# Mutating an antibody Fv against a signal recognition particle protein

The starting design is an antibody Fv that sits against a helical surface of its target, a Hyphomicrobiales signal recognition particle protein or possibly one domain of it. Every structure and binding effect described here is computed, not measured.

Target: MADTNYDLAESLGNLIAAEEFCDLSYNQDAIASFIEQKVPADDLEFVNSLDTDILYASDQLSEMSGSRKTAFCTQIKRTAKHYGFSK

Starting design: VH: EVQLVESGGGLVQPGGSLRLSCAASGFTLSSYRIHWVRQAPGKGLEWVAYILSPLGRTDYADSVKGRFTISADTSKNTAYLQMNSLRAEDTAVYYCSRMLSPFFILNGMAYWGQGTLVTVSS VL: DIQMTQSPSSLSASVGDRVTITCRASQAIGDTLAWYQQKPGKAPKLLIYAADYLQSGVPSRFSGSGSGTDFTLTISSLQPEDFATYYCQSTESPRTFGQGTKVEIK

Computed backbone of the complex, before any changes:
Amino acid sequence: MADTNYDLAESLGNLIAAEEFCDLSYNQDAIASFIEQKVPADDLEFVNSLDTDILYASDQLSEMSGSRKTAFCTQIKRTAKHYGFSK
Amino acid sequence: EVQLVESGGGLVQPGGSLRLSCAASGFTLSSYRIHWVRQAPGKGLEWVAYILSPLGRTDYADSVKGRFTISADTSKNTAYLQMNSLRAEDTAVYYCSRMLSPFFILNGMAYWGQGTLVTVSS
Amino acid sequence: DIQMTQSPSSLSASVGDRVTITCRASQAIGDTLAWYQQKPGKAPKLLIYAADYLQSGVPSRFSGSGSGTDFTLTISSLQPEDFATYYCQSTESPRTFGQGTKVEIK
């Protein structure tokens, strides 16, 4: 059984959850290319781990508001750019 | 006020066992990744393990895999490090720490306890 | 595994000096790097996270830069309270710390 890169799933899950939370719009082809490059084809558990991480991050984000949300979303824009998901 | 308090350190012989506790207050332990980091006398920092308890997610440094087990009791807001088959090179001050935020990204170990000394000596 | 190499291992400097410490990762880690300050007998203190974000309460004379494999911590004007040991750390698996850089008074 191939080892799942939980750090990668968590990073990507955080960014995906933040897309909706911060009203961002990522390049979907860039996300697909990132996954294809970074996730081994025989890692059968990655998608389930990613789904879990998206749900977990979305739940945590729902408790964030006001200036904390503004600061977080400002930082997410920069991180998404680093990952190549936006300009 | 966020606080982490380590306990359970002491003198133990090689091959022995100890359980360290990291009691958390001022935040819900299960909301954050909790880490153990150790520092041998006069040496640098060495990451040991983490737990993210809601996901049952753990990881360990190679130097402790198979010998140490990290766990959490969310009802007591406490994390544990069970250390078995102790060796002289495990002698260190052991810190627990909490990440700055609940997320994996945009993060660092922002809160630390005072440390607890583990001495493994004949 | 990711190895983190700091340069220099130690340095001597005077109050007011500009101090630069570097950290090199053995493979690319994006911006998943933190910097810590540690004084004798104390727990580490987070200075910088995500390569260049300043932690709350850290003086603005501290700054971080870099991405990929090469990272820098800069103290623009060294103060007496800045004499300490500094560590970089990858925040990705295996969460390796650099060996530390001791900053001493000249």

Numbering is sequential along each chain and follows no antibody scheme.

CDR-H3 fills the middle of the interface. Heavy-chain F103 lies among target N14, Q60, L61, M64 and F72, while the backbones of heavy-chain F104 and I105 hydrogen-bond to target N14. Nearby, heavy-chain R33 and R57 form salt bridges with target E10, and heavy-chain L55 rests on target Y56. Light-chain Y49, D52 and Y53 meet the target around Q75 and R78, and light-chain R95 pairs with target D7.

Each round mutates the parent, meaning the best design so far.

## Round 1: heavy-chain L52H and R57F

The predicted consequence of heavy-chain L52H and R57F is greatly weakened binding. In the parent, L52 only grazes the target, whereas R57 bridges to target E10 and D53, hydrogen-bonds to S49 and leans on Y6. The variant cannot be placed reliably. Removing a positive charge from this acidic patch is a likely cause, though the histidine may contribute.

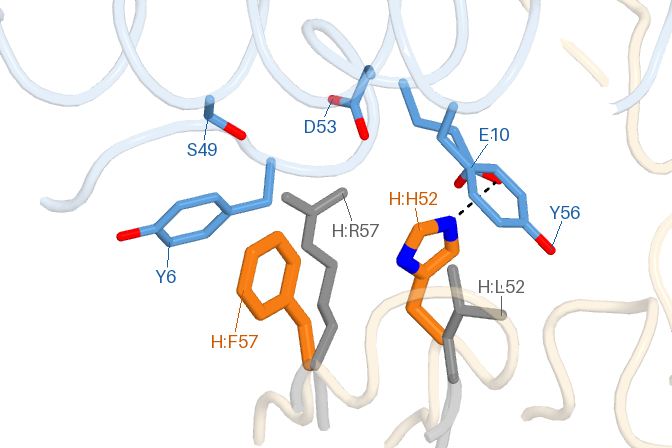
Heavy-chain L52H and R57F beside target Y6, E10, S49, D53 and Y56, with old side chains gray, new ones orange and target residues blue. Only one of the repeated predictions is pictured each time, with dashes for its possible hydrogen bonds; only those that persist from model to model count as bonds in the text.

## Round 2: light-chain G30D and R95Y

Carrying light-chain G30D and R95Y, the Fv is predicted to bind more strongly, and it becomes the parent. G30 brushes target H82, and D30 brushes both H82 and Y83. Y95 gives up the arginine's salt bridge to target D7 without finding a lasting replacement. Elsewhere, heavy-chain S31 gains a backbone hydrogen bond to target Y56. These contacts do not clearly explain the gain or assign it to either mutation.

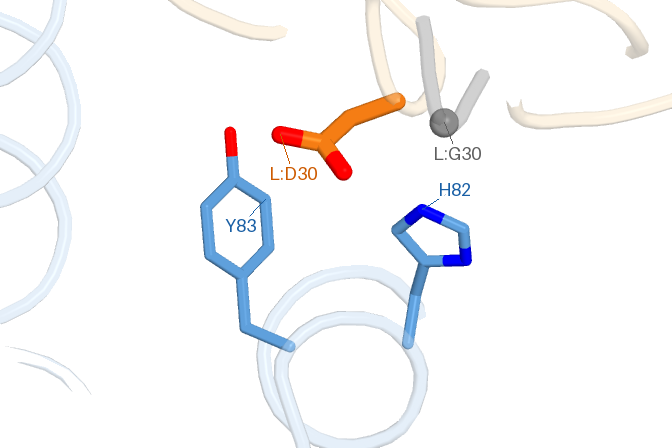
Light-chain G30D beside target H82 and Y83.

## Round 3: light-chain Y49R

Were the parent to take on light-chain Y49R, the expected result would be weaker binding. This framework tyrosine hydrogen-bonds to target Q75 in the starting design, but it has no persistent contact in the current parent, and the arginine makes none either. The contacts leave the loss unexplained.

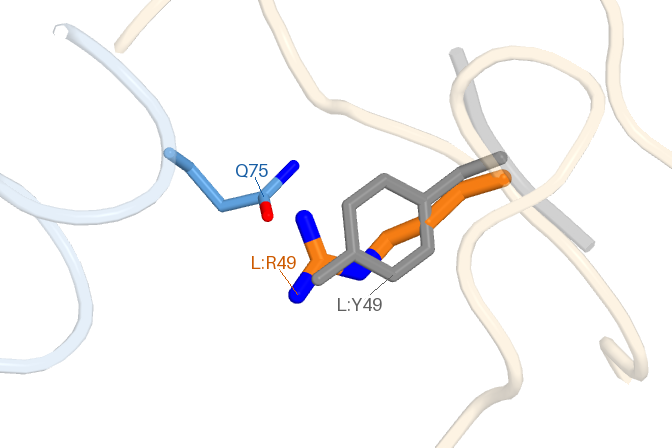
Light-chain Y49R with target Q75.

## Round 4: heavy-chain F104L and light-chain D31K

Predicted binding after heavy-chain F104L and light-chain D31K is far weaker. F104 lies across target D7, E10 and S11 and bonds through its backbone to N14, while leucine keeps only the D7 contact. K31 loses the aspartate's faint touch on target H82, and heavy-chain R57 loses its bond to target S49. The reduced hold of CDR-H3 plausibly matters, but the charge reversal may too.

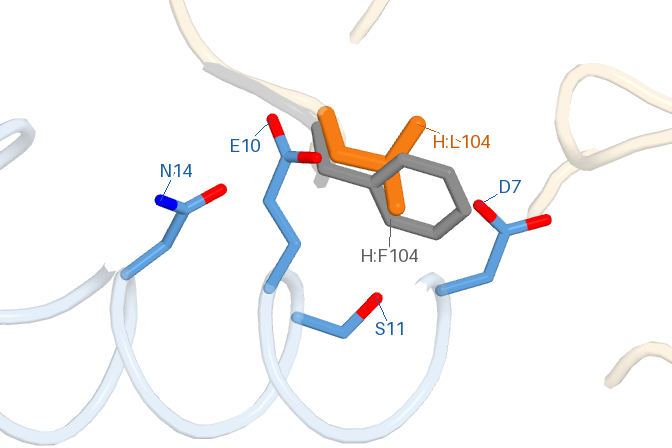
Heavy-chain F104L with target D7, E10, S11 and N14.

## Round 5: heavy-chain L55K and light-chain Y95R

Modelled with the target, the variant with heavy-chain L55K and light-chain Y95R appears to be a much weaker binder. K55 stays on target Y56 and adds salt bridges to E10 and D53, and R95 recovers its bridge to target D7.

However, the Fv shifts. It gains contacts with target D7, K38 and T79, but heavy-chain S31, P102 and F103 lose theirs with target Y56, Q60 and A57, respectively. The extra charge pairs apparently do not make up for the altered seating.

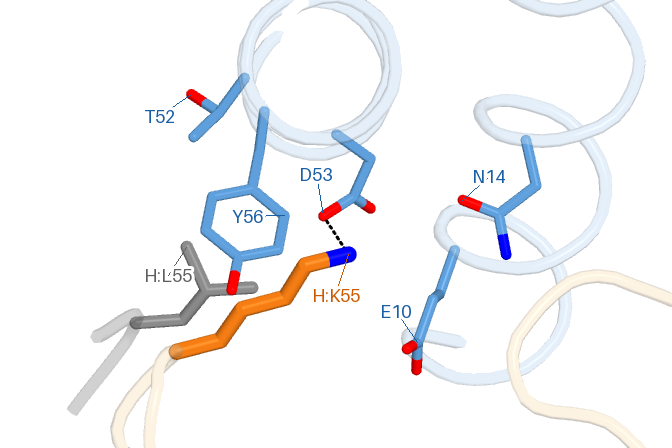
Heavy-chain L55K with target E10, N14, T52, D53 and Y56.

## Round 6: heavy-chain I105M and light-chain Y53D

The computed consequence of heavy-chain I105M and light-chain Y53D is sharply weakened binding. The parent's I105 contacts target I76 and bonds through its backbone to N14, while Y53 skims target Q75 and R78. No dependable complex emerges for the variant. Flexible methionine may fit less well than branched isoleucine, but its effect cannot be separated from the aspartate's.

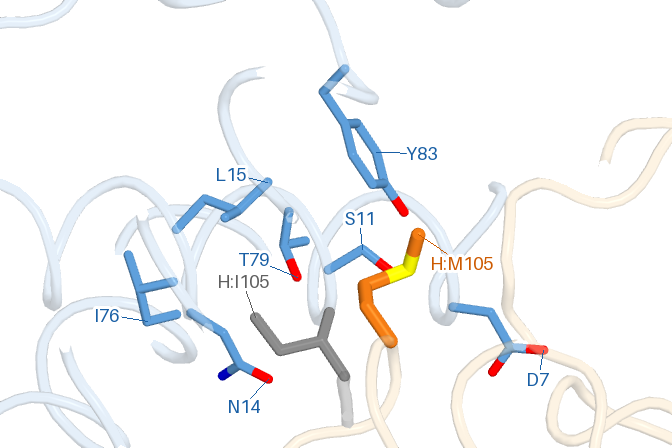
Heavy-chain I105M, laid onto the parent's pose, near target S11, N14, L15 and I76.

## Round 7: heavy-chain L55R and F103K

Carrying heavy-chain L55R and F103K, the Fv is expected to bind far more weakly than the parent. L55 normally covers target Y56, and F103 occupies a largely nonpolar pocket formed by target N14, A57, Q60, L61, M64 and F72. The variant's placement is uncertain. Burying a lysine charge in that pocket is probably costly, and the arginine may add to the penalty.

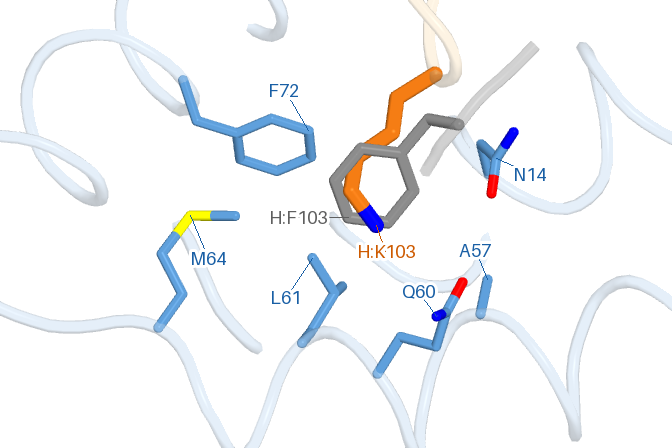
Heavy-chain F103K with target N14, A57, Q60, L61, M64 and F72.

## Round 8: heavy-chain F103V

Were the parent to take on heavy-chain F103V, the predicted result would be a large loss of binding. This mutation alone leaves the Fv without a convincing position on the target. Valine is nonpolar but much smaller than phenylalanine, so it may fall short of target L61 and F72.

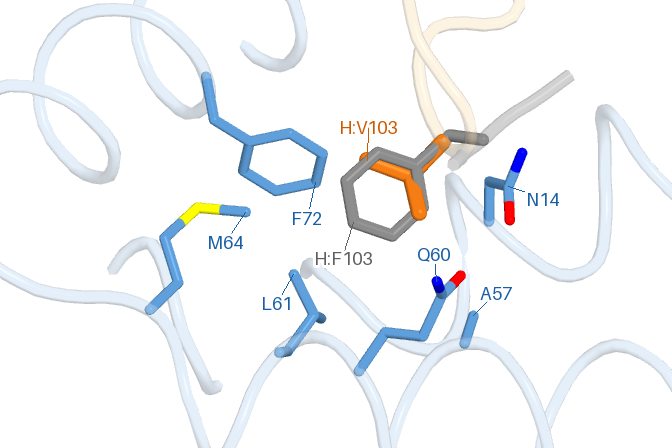
Heavy-chain F103V among target N14, A57, Q60, L61, M64 and F72.

## Round 9: heavy-chain F104Y and light-chain Y53S

Modelled binding after heavy-chain F104Y and light-chain Y53S is weaker. Y104 still lies against target D7 and S11 but loses the E10 contact and the backbone bond to N14. S53 drops the tyrosine's marginal contact with target Q75 and R78, and light-chain S93 loses its backbone bond to target D7. The added hydroxyl at 104 may displace the loop, although neither mutation is isolated.

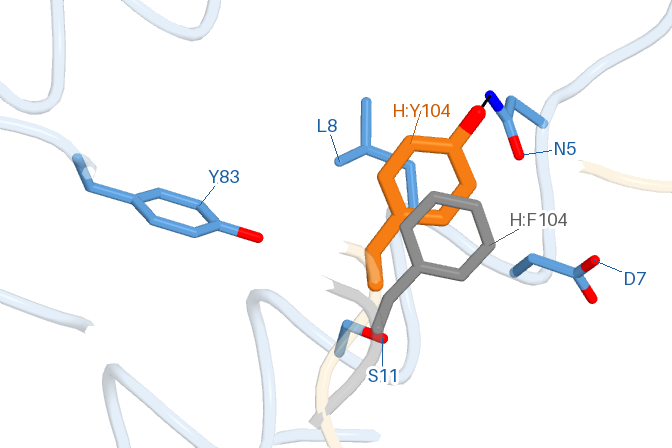
Heavy-chain F104Y near target N5, D7, L8, S11 and Y83, with the parent laid onto the new pose.

## Round 10: heavy-chain R33F and F103L

The variant with heavy-chain R33F and F103L, modelled with the target, seems a far weaker binder. It has no trustworthy bound structure. R33F removes the charge that pairs with target E10, and F103L replaces the ring beside target L61 and F72 with a smaller, forked side chain. Either could account for the loss.

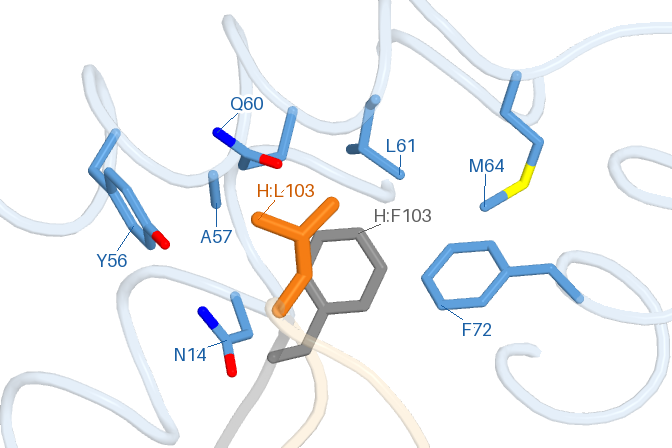
Heavy-chain F103L, laid onto the parent's pose, near target N14, A57, Q60, L61 and F72.

## Round 11: heavy-chain F103M and F104L

The expected consequence of heavy-chain F103M and F104L is severely weakened binding. The pair removes the aromatic rings from both the target's nonpolar pocket and its D7, E10 and S11 surface, and the Fv finds no clear seat. F104L also features in the round 4 loss, which casts suspicion on it without clearing the methionine.

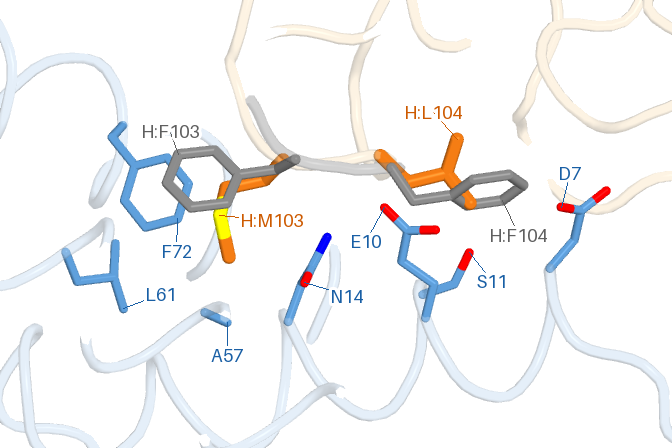
Heavy-chain F103M and F104L with target D7, E10, S11, N14, A57, L61 and F72.

## Round 12: heavy-chain F103I and F104K

Carrying heavy-chain F103I and F104K, the Fv is predicted to be a stronger binder, and both mutations pass into the parent. I103 retains the pocket contacts except target M64. K104 lies along target D7 and E10, keeps the backbone bond to N14 and adds a hydrogen bond to S11. Heavy-chain R57 loses its bond to target S49.

Lysine plausibly suits this acidic surface, offering a hydrocarbon stem and a positive tip. Isoleucine is longer than valine and shaped differently from leucine and methionine, so it may fit the pocket better than they do. It could also simply be tolerated alongside the lysine.

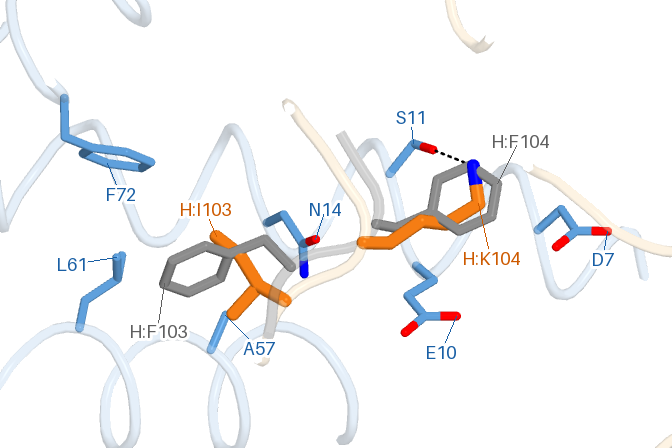
Heavy-chain F103I and F104K with target D7, E10, S11, N14, A57, L61 and F72.

## Round 13: heavy-chain S31D and light-chain S93G

Were the parent to take on heavy-chain S31D and light-chain S93G, predicted binding would hardly change, so neither is kept. D31 preserves the bond to target Y56, which runs through the backbone and need not depend on the side chain. G93, like the serine before it, only grazes target D7.

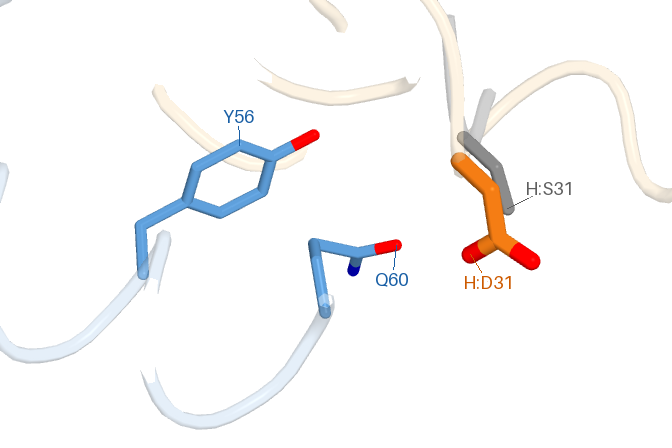
Heavy-chain S31D with target Y56 and Q60.

## Round 14: heavy-chain L55G and K104L

Computed binding after heavy-chain L55G and K104L is much weaker, and the arrangement of the complex is unresolved. Glycine removes the side chain that rests on target Y56. Leucine can supply neither the lysine's hydrogen bond to target S11 nor its charge near D7 and E10. Both losses may contribute.

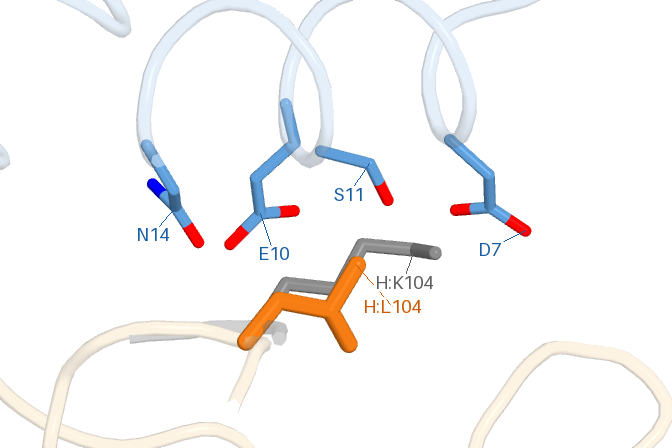
Heavy-chain K104L with target D7, E10, S11 and N14.

## Round 15: heavy-chain L55T and light-chain Y49N

Modelled with the target, the variant with heavy-chain L55T and light-chain Y49N looks a much weaker binder. In this parent, L55 contacts target Y56 and Y49 hydrogen-bonds to target Q75. The shorter, polar replacements may not reach those partners, but the variant's structure is too uncertain to confirm this.

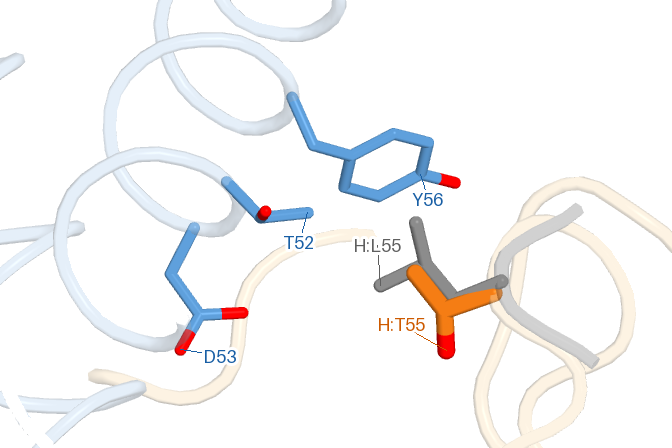
Heavy-chain L55T with target T52, D53 and Y56.

## Round 16: heavy-chain P54S

The predicted consequence of heavy-chain P54S is strengthened binding, and the variant becomes the parent. Serine sits against target Y56 as proline does. Farther away, heavy-chain K104 gains a hydrogen bond to the backbone of target D7, while light-chain E92 comes close to that aspartate, a potentially repulsive pairing. Replacing rigid proline with a small residue may let the loops settle more favorably.

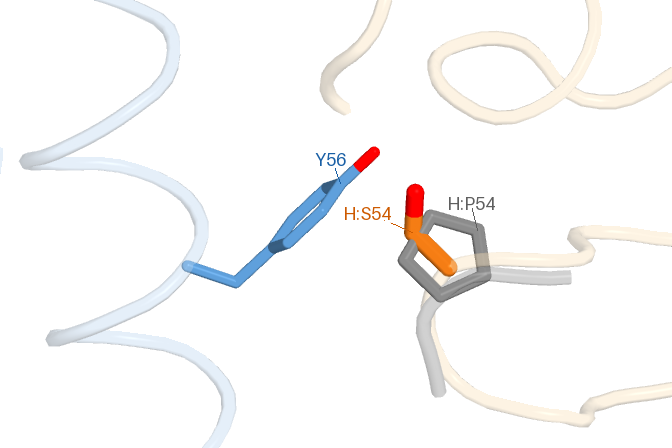
Heavy-chain P54S beside target Y56.

## Round 17: heavy-chain S54I and light-chain D31E

Carrying heavy-chain S54I and light-chain D31E, the Fv is expected to bind more weakly than the parent. I54 keeps the contact with target Y56. Where D31 only skims target T79 and H82, the longer E31 hydrogen-bonds to H82. Light-chain D30 also gains a bond to target Y83, and heavy-chain I103 picks up target Q60. These added contacts do not explain the loss, though bulk at position 54 is one possible cause.

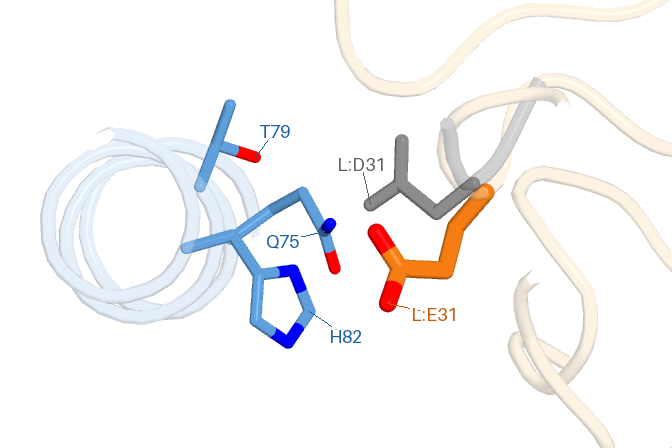
Light-chain D31E with target Q75, T79 and H82.

## Round 18: light-chain Y53F

Were the parent to take on light-chain Y53F, the computed result would be essentially unchanged binding, so the tyrosine stays. Phenylalanine loses the hydrogen bond to the backbone of target Q75 but still lies against Q75 and R78. The hydroxyl therefore seems dispensable.

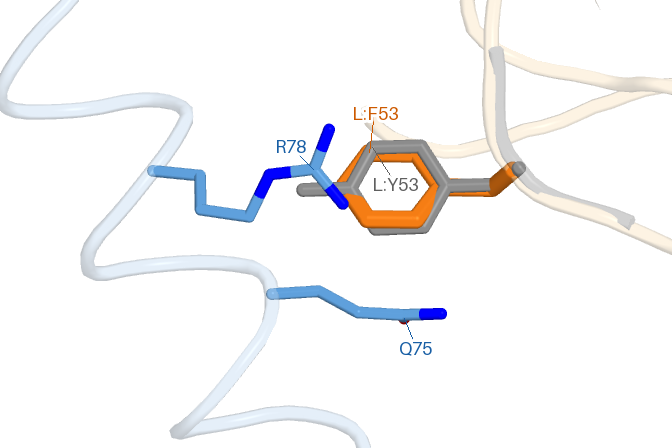
Light-chain Y53F with target Q75 and R78.

## The final design

The best design is the parent from round 16, which is predicted to bind far better than the starting design and has a confidently modelled interface. It carries heavy-chain P54S, F103I and F104K, and light-chain G30D and R95Y.

Final design: VH: EVQLVESGGGLVQPGGSLRLSCAASGFTLSSYRIHWVRQAPGKGLEWVAYILSSLGRTDYADSVKGRFTISADTSKNTAYLQMNSLRAEDTAVYYCSRMLSPIKILNGMAYWGQGTLVTVSS VL: DIQMTQSPSSLSASVGDRVTITCRASQAIDDTLAWYQQKPGKAPKLLIYAADYLQSGVPSRFSGSGSGTDFTLTISSLQPEDFATYYCQSTESPYTFGQGTKVEIK

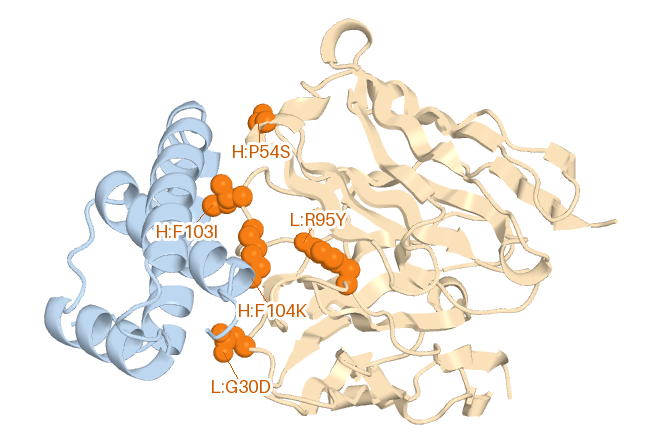
The whole final complex, with the target pale blue, the Fv pale orange and side chains that differ from the start as orange spheres.

## What this target wants from a binder

The predictions favor a CDR-H3 that matches neighboring surfaces of different chemistry. Heavy-chain 103 needs a well-fitting hydrophobe against target A57, L61 and F72, either phenylalanine or, alongside K104, isoleucine. Heavy-chain 104 faces target D7, E10 and S11, where lysine is part of the best combination. Heavy-chain 104 and 105 anchor their backbones to target N14, and heavy-chain L106 covers target F72, Q75 and I76.

Around this loop, the favored designs keep heavy-chain R33 and R57 at the acidic patch of target E10 and D53. Against target Y56 they have leucine at heavy-chain 55 and, preferably, serine at 54. Light-chain Y49, D52 and an aromatic ring at 53 meet target Q75 and R78.

The clearest mutations to avoid are heavy-chain F103V and light-chain Y49R, each of which lowers predicted binding alone. Paired mutations also argue, less directly, against a charge at heavy-chain 103, leucine at 104, and replacing heavy-chain R33, L55 or R57. Extra salt bridges and hydrogen bonds do not by themselves guarantee a better prediction, and they are not worth unseating CDR-H3 to obtain.